# Reading an antibody interface on the KH-like domain of Der

The surface this antibody Fv covers is mostly helical: one helix rich in polar and charged side chains, a neighboring helix with more hydrophobic character, and a loop and strand at the margins. It belongs to the KH-like domain of the GTPase Der from Acinetobacter baumannii.

Target: LKVSPAKLTQILNDATDQHQPPTVQGRRIKMRYAHMGGQNPPTIVIHGNKVDKTPADYRRYLENVFRKVYKLEGTPVKIEFKTSE

Starting design: VH: EVQLVQSGAEVKKPGASVKVSCKASGYTFNEFIVHWVRQAPGQGLEWIGGILPAVSLAKYRQKFQGRVTMTADTSTSTVYMELSSLRSEDTAVYYCARLKVYEEGGRFYHYLDVWGQGTLVTVSS VL: DVQVTQSPSSLSASVGDRVTITCRSSQSIENSNGNTHLSWYLHKPGKAPQLLIYEISNRASGVPDRFSGSGSGTDFTLTISSLQPEDFATYYCMQYLEALITFGQGTKVEIK

Computed backbone of the complex, before any changes:
């Protein structure tokens, strides 16, 4: 699976707009952009502020969105979060 | 070549429900949010809500919360909007529209680029 | 909720006139990334709305350059520099913020 960072980031933006990440300790988790990571399983790396604090249910929501857009039923999709400075 | 084709006109009595369909073609259905907008006679455009088809997740204008349900069928590339407990003021032309989103240079652009042809729903006693 | 108010509600103008329509939001519509998703649409009876301007000032494909948009903060304008007979329509601004959409109430432009 090869998907451009721009396309992944567009999908991420709509997913987070439609269903906002939760607030953690009074601060909003901000997901800024995404790109492909490892391939086995397909891995999407999401960069942003406080993204390492993303709850498991929200991570599963994003996994479902990406799995359905790219028709990966039955294939695990991994999300890795990388927090910016 | 991107198209949204809506179901035909409906005539309903007060208290009934109506379900309007919007079939998408020419693009990756699950990728884009579809919004619903209506126009009652003599009135302006009014947003109803939008649905992310990939996970059938809808977000509604608060005014319609409790009366509207949006769903998506990925196998037919079709979204649906159902409005219940119809009143005469629900008489309107109902449009579906695709929310175009793209990212360039750190900026996002969001606008309704493709619209369905409209579906007249008439609620009459 | 963000309220968006257009001014005027209607106007009459002659072919060749400069027309300015304003759109004011009740609060800033700039999102957390600094983007302002304010767009303008044209709507004629019996037809679907048509995109004119997106992100304040960008013309959509095929839109004549007599149409322009500007603004910042809470105040935005659509300008038609030289009104043509095909421009009589109702014009709407639209605000998008985090999956919520608000339209202005519309401005009907009539040709004298």

Every structure and every effect on binding here comes from computation, not experiment. Binder residues are marked HC (heavy chain) or LC (light chain), and unmarked residues are the target's. Numbering runs sequentially along each chain. Each variant is built on, and compared with, the best design so far, called the working design.

## The heavy-chain loops along the helices

Is predicted binding preserved, improved or reduced following HC E31W/E103M/F108T?

Result: Greatly reduced. In the starting design, HC E31 forms a salt bridge with K7, the HC E103 backbone hydrogen-bonds to Q10, and HC F108 rests against T9 and N13. The variant cannot be placed reliably on the target, and no single edit can be blamed.

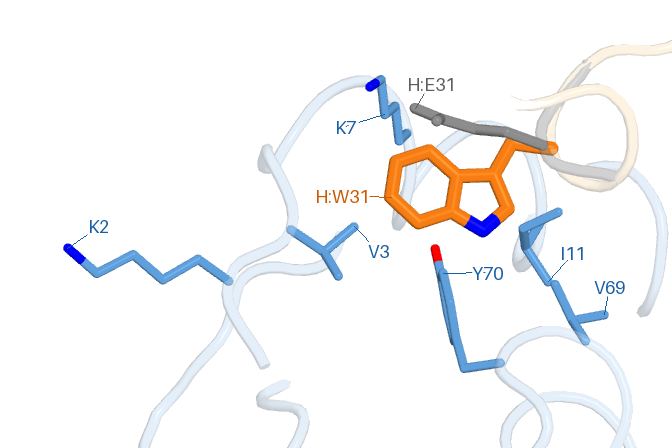
HC E31W near target K7, I11, V69 and Y70, with the old binder laid onto the new pose (old side chain gray, new orange, target blue). Only one of the repeated predictions is pictured each time, with dashes for its possible hydrogen bonds; the text goes by what most predictions agree on, which may be fewer bonds.

Would HC E31F/L57Q/Y102N leave the Fv binding any differently?

Result: Yes, more weakly in the model. HC F31 trades the K7 salt bridge for hydrophobic contact with I11, V69 and Y70. HC Q57 keeps leucine's contacts, and HC 102 hardly reaches the target to begin with. The lost charge pair may matter, but the edits are not separated.

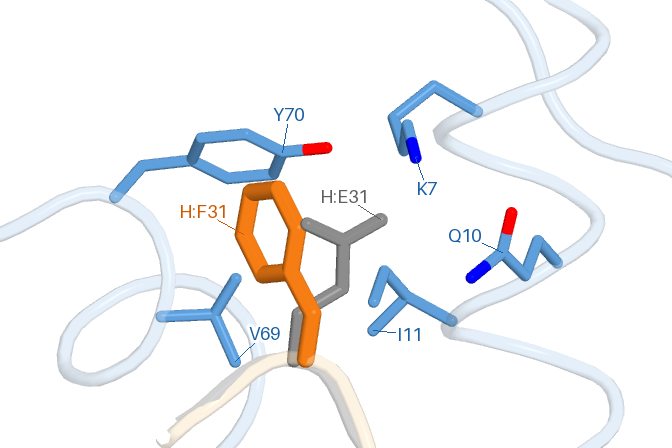
HC E31F with target K7, Q10, I11, V69 and Y70.

Would you keep or drop HC Y102T/F108E with LC S32D/N33Q?

Result: Drop it; predicted binding suffers badly. No trustworthy complex emerges. Of the replaced residues, only HC F108 has substantial contacts, so putting a charge there is a plausible but unproven cause.

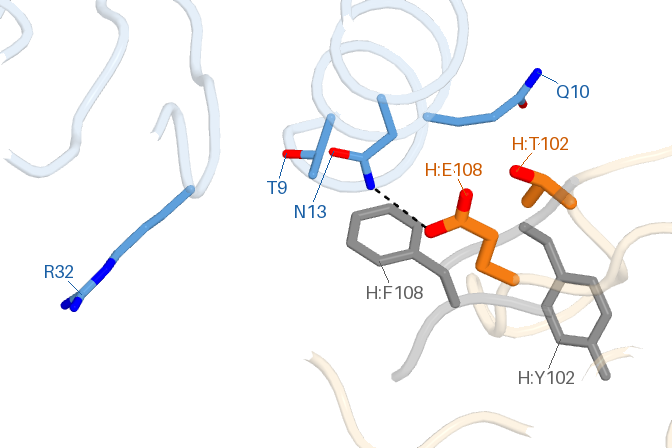
HC F108E and Y102T with target T9, Q10, N13 and R32.

A colleague thinks HC G50N/V101H with LC Y96P binds more poorly than the working design. Is that so?

Result: Probably, though the prediction leaves some doubt. HC N50 still hydrogen-bonds to Q18, and HC H101 adds bonds to D14 and the Q10 backbone. However, proline cannot replace the bond from LC Y96 to D17, and HC F108 and HC H110 both let go of N13.

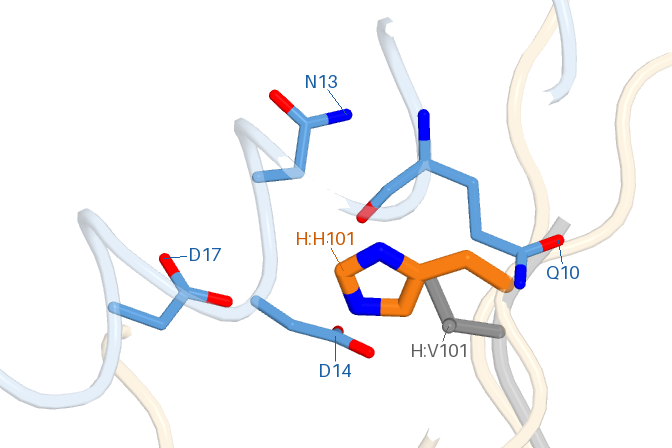
HC V101H with target Q10, N13, D14 and D17.

## Around target D14, D17 and Q18

What does HC L57N alone do to binding?

Result: It weakens predicted binding. The backbone hydrogen bond to Q18 survives, but contact with H19 disappears. Leucine probably suits the rings of H19 and Y61 better than a small polar amide does.

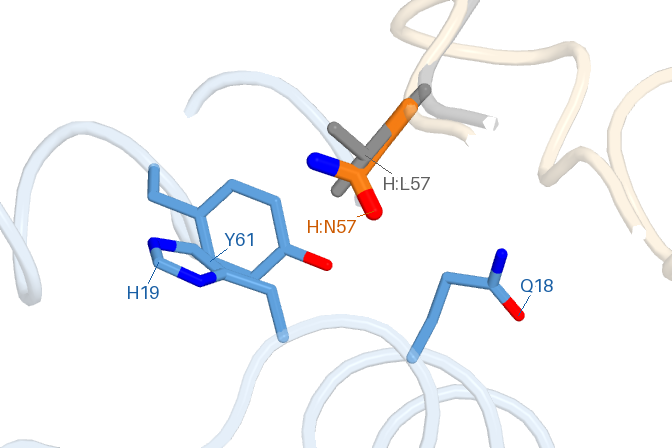
HC L57N with target Q18, H19 and Y61.

Suppose you are deciding whether to order HC L57N/E103V/F108Q with LC A99G. Does it bind better or worse?

Result: Slightly better by prediction, and all four edits enter the working design. HC V103 lies against A6, T9 and Q10, while HC Q108 hydrogen-bonds to N13. HC N57 now contacts only Q18, and LC G99 gives up alanine's packing against D17. Since HC L57N is unfavorable alone, the other edits presumably compensate, perhaps through valine's fit against the helix.

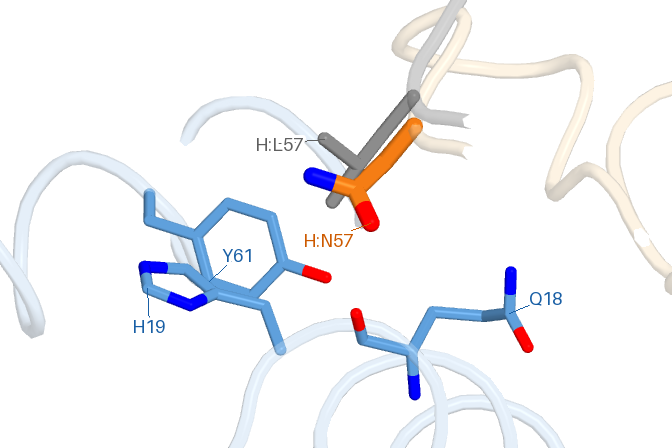
HC L57N in this combination, with target Q18, H19 and Y61.

Does HC A54V with LC Y96R/E98F preserve, improve or reduce binding?

Result: It sharply reduces computed binding. The edits remove the tyrosine that bonds to D17 and the glutamate that pairs with R28, and enlarge an alanine lying close to V65, K68 and V69. The modelled arrangement is too uncertain to show what replaces those contacts.

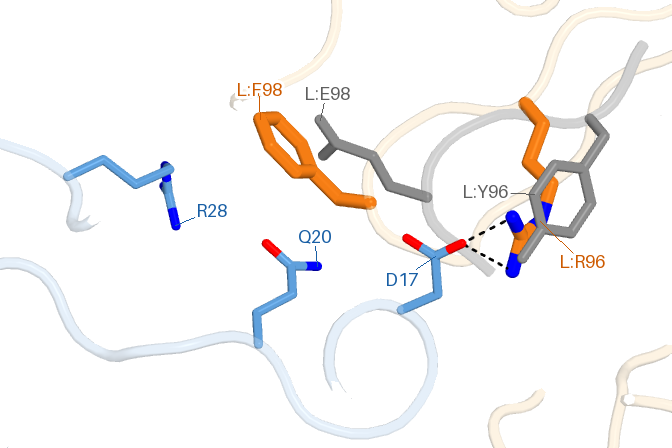
LC E98F and Y96R with target D17, Q20 and R28.

Would HC I33P/N57V/L99D with LC Y96R bind any differently from the working design?

Result: Yes, it is expected to bind more weakly. LC R96 forms a salt bridge with D17, and HC V57 keeps the Q18 contacts. But HC P33 loses Q18, and HC D99 puts a negative charge where leucine sat near D14. Either could outweigh the new ion pair.

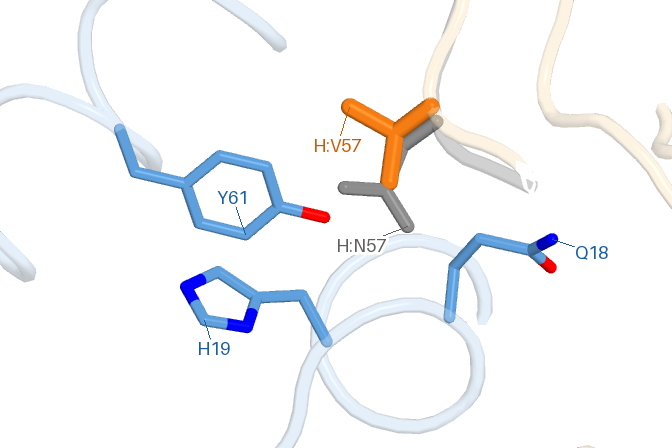
HC N57V with target Q18, H19 and Y61.

Should we keep HC V101S with LC Y96R/E98F, or drop it?

Result: Keep it; predicted binding improves, and all three edits carry forward. HC S101 retains the backbone bond to Q10 and adds a hydrogen bond to D14, as does HC H110. LC R96 pairs with D17, while LC F98 loses the R28 salt bridge and only grazes the target.

Hydrogen-bond donors and a positive charge plausibly suit these two aspartates. The same LC edits fare badly alongside HC A54V, so the accompanying HC edit matters, though we cannot separate serine's help from valine's harm.

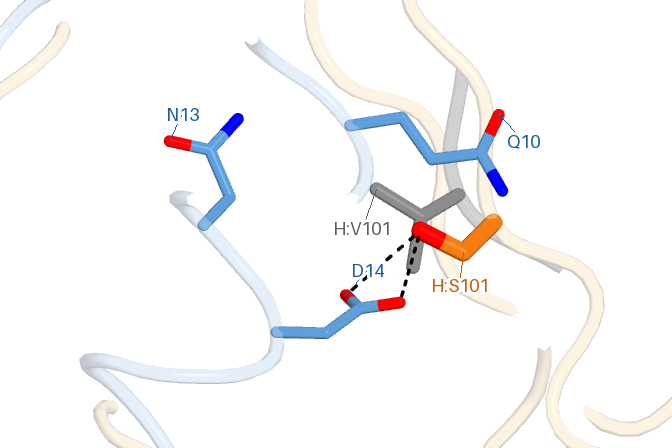
HC V101S with target Q10, N13 and D14.

Is a colleague justified in thinking that HC V103I with LC R96N/G99E binds more poorly?

Result: Yes, the prediction is far worse. There is no dependable structure to inspect. Removing the arginine that pairs with D17 while adding a glutamate nearby may turn attraction into repulsion.

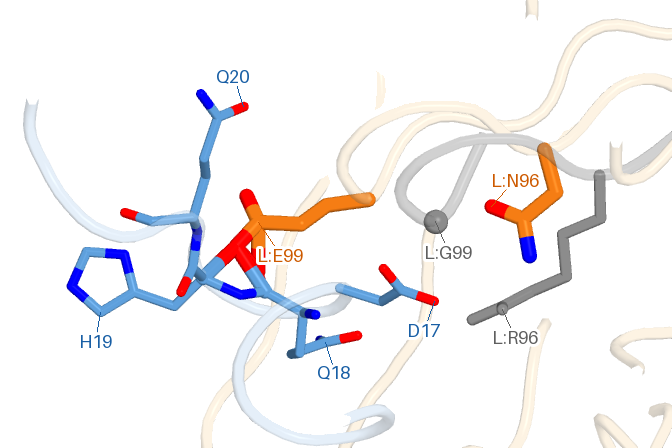
LC G99E and R96N with target D17, Q18, H19 and Q20.

What happens to binding with HC F32H/I33P/A54V/H110R?

Result: It weakens greatly in the model. HC R110 forms salt bridges with D14 and D17, and HC V54 meets K68 and V69. Meanwhile, HC P33 loses isoleucine's contacts, HC N30 leaves V69, and HC G50 loses its bond to Q18. Proline may distort the loop; whatever the cause, the added salt bridges do not make up for it.

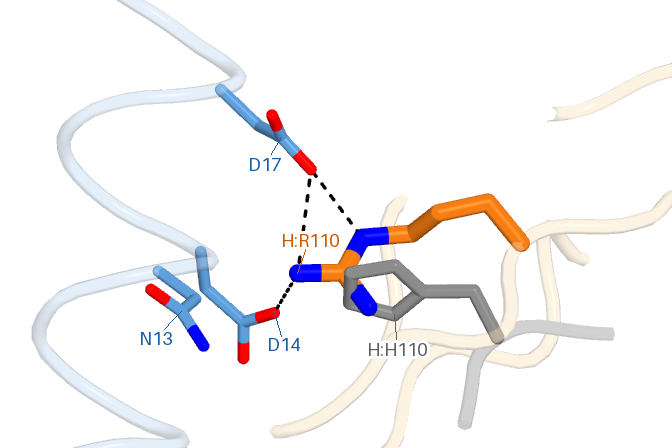
HC H110R with target N13, D14 and D17.

## Target N13 and the adjacent strand

If you were ordering HC Q108N, would you expect better or worse binding?

Result: Neither; predicted binding is about the same, and HC Q108 stays. The shorter amide still lies against N13 and hydrogen-bonds to it, suggesting that either length serves.

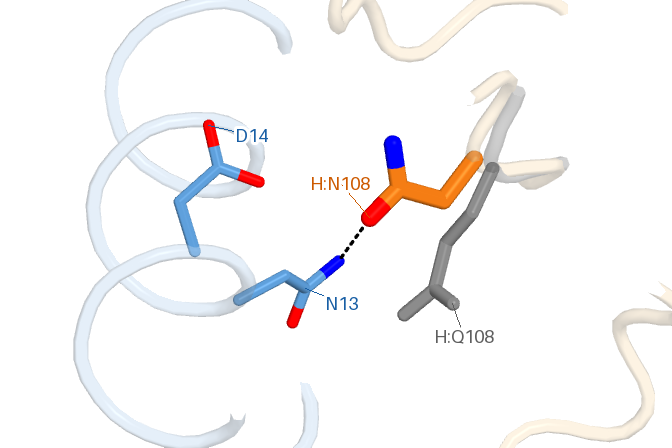
HC Q108N with target N13 and D14.

Is binding preserved, improved or reduced following LC N33K?

Result: Slightly improved in the prediction, and the edit joins the working design. Asparagine only brushes N13 and K30, whereas lysine hydrogen-bonds to N13 and the M31 backbone. This edit stands alone, and its longer reach is the likely explanation.

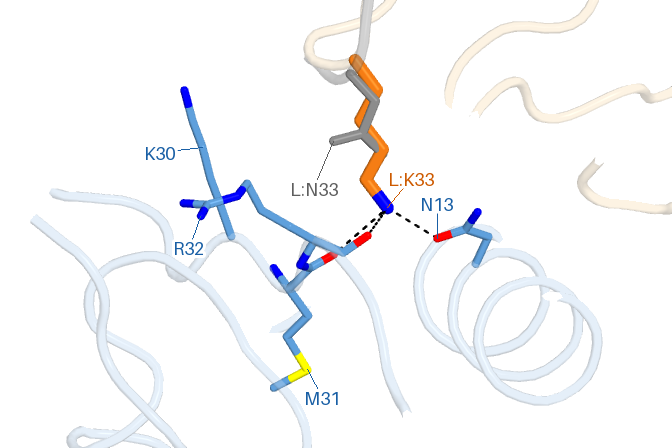
LC N33K with target N13, K30, M31 and R32.

## The flank from target K7 to Y61

Would HC V55F/Y102S with LC K33Y change how strongly the Fv binds?

Result: Yes, modelled binding is much weaker. HC F55 keeps Y61 and N64 but loses V65, hinting that the ring fits poorly. LC Y33 keeps the M31 backbone bond and leans on M31 and R32, but gives up N13. HC 102 remains marginal.

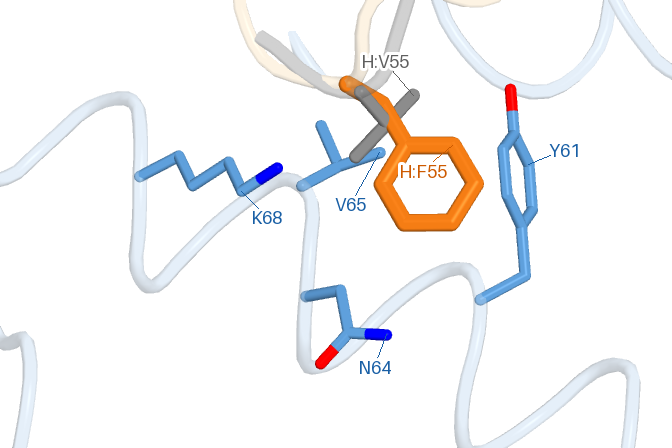
HC V55F with target Y61, N64, V65 and K68.

Would you keep or drop HC E31S/V55L with LC F98R?

Result: Drop it; expected binding falls steeply. In the working design, HC E31 engages K7 and Q10, and HC V55 nestles against Y61, N64 and V65. Disturbing either could be costly, but the variant yields no reliable complex to tell us which.

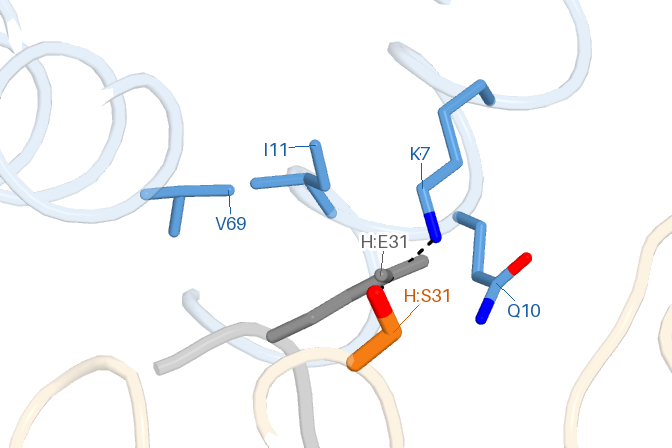
HC E31S with target K7, Q10, I11 and V69.

## The whole interface

The best design carries HC L57N/V101S/E103V/F108Q and LC N33K/Y96R/E98F/A99G. It is predicted to bind far better than the start, and its interface is modelled with confidence.

Final design: VH: EVQLVQSGAEVKKPGASVKVSCKASGYTFNEFIVHWVRQAPGQGLEWIGGILPAVSNAKYRQKFQGRVTMTADTSTSTVYMELSSLRSEDTAVYYCARLKSYVEGGRQYHYLDVWGQGTLVTVSS VL: DVQVTQSPSSLSASVGDRVTITCRSSQSIENSKGNTHLSWYLHKPGKAPQLLIYEISNRASGVPDRFSGSGSGTDFTLTISSLQPEDFATYYCMQRLFGLITFGQGTKVEIK

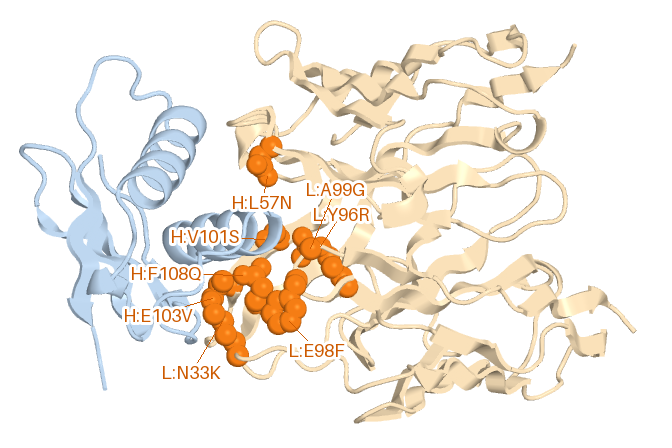
The final complex, with the target pale blue, the binder pale orange and the side chains that differ from the start as orange spheres.

What does this target want from a binder? Along the polar helix, the predictions favor hydrogen-bond donors and complementary charges. HC S101 and HC H110 serve D14, LC R96 pairs with D17, and HC E31 pairs with K7. An amide at HC 108 and the long lysine at LC 33 meet N13, while the backbones of HC 50 and HC 57 hold Q18.

For packing, they favor modest aliphatic side chains: HC V103 by A6 and T9, HC I33 against D14, and HC L52 and HC V55 around V65.

They disfavor variants that replace HC E31, enlarge HC 54 or HC 55, put proline at HC 33, or add acidic residues near D14 and D17. Those cautions all come from combined edits, so each is an inference. Only LC N33K shows a predicted gain by itself, and that gain is slight.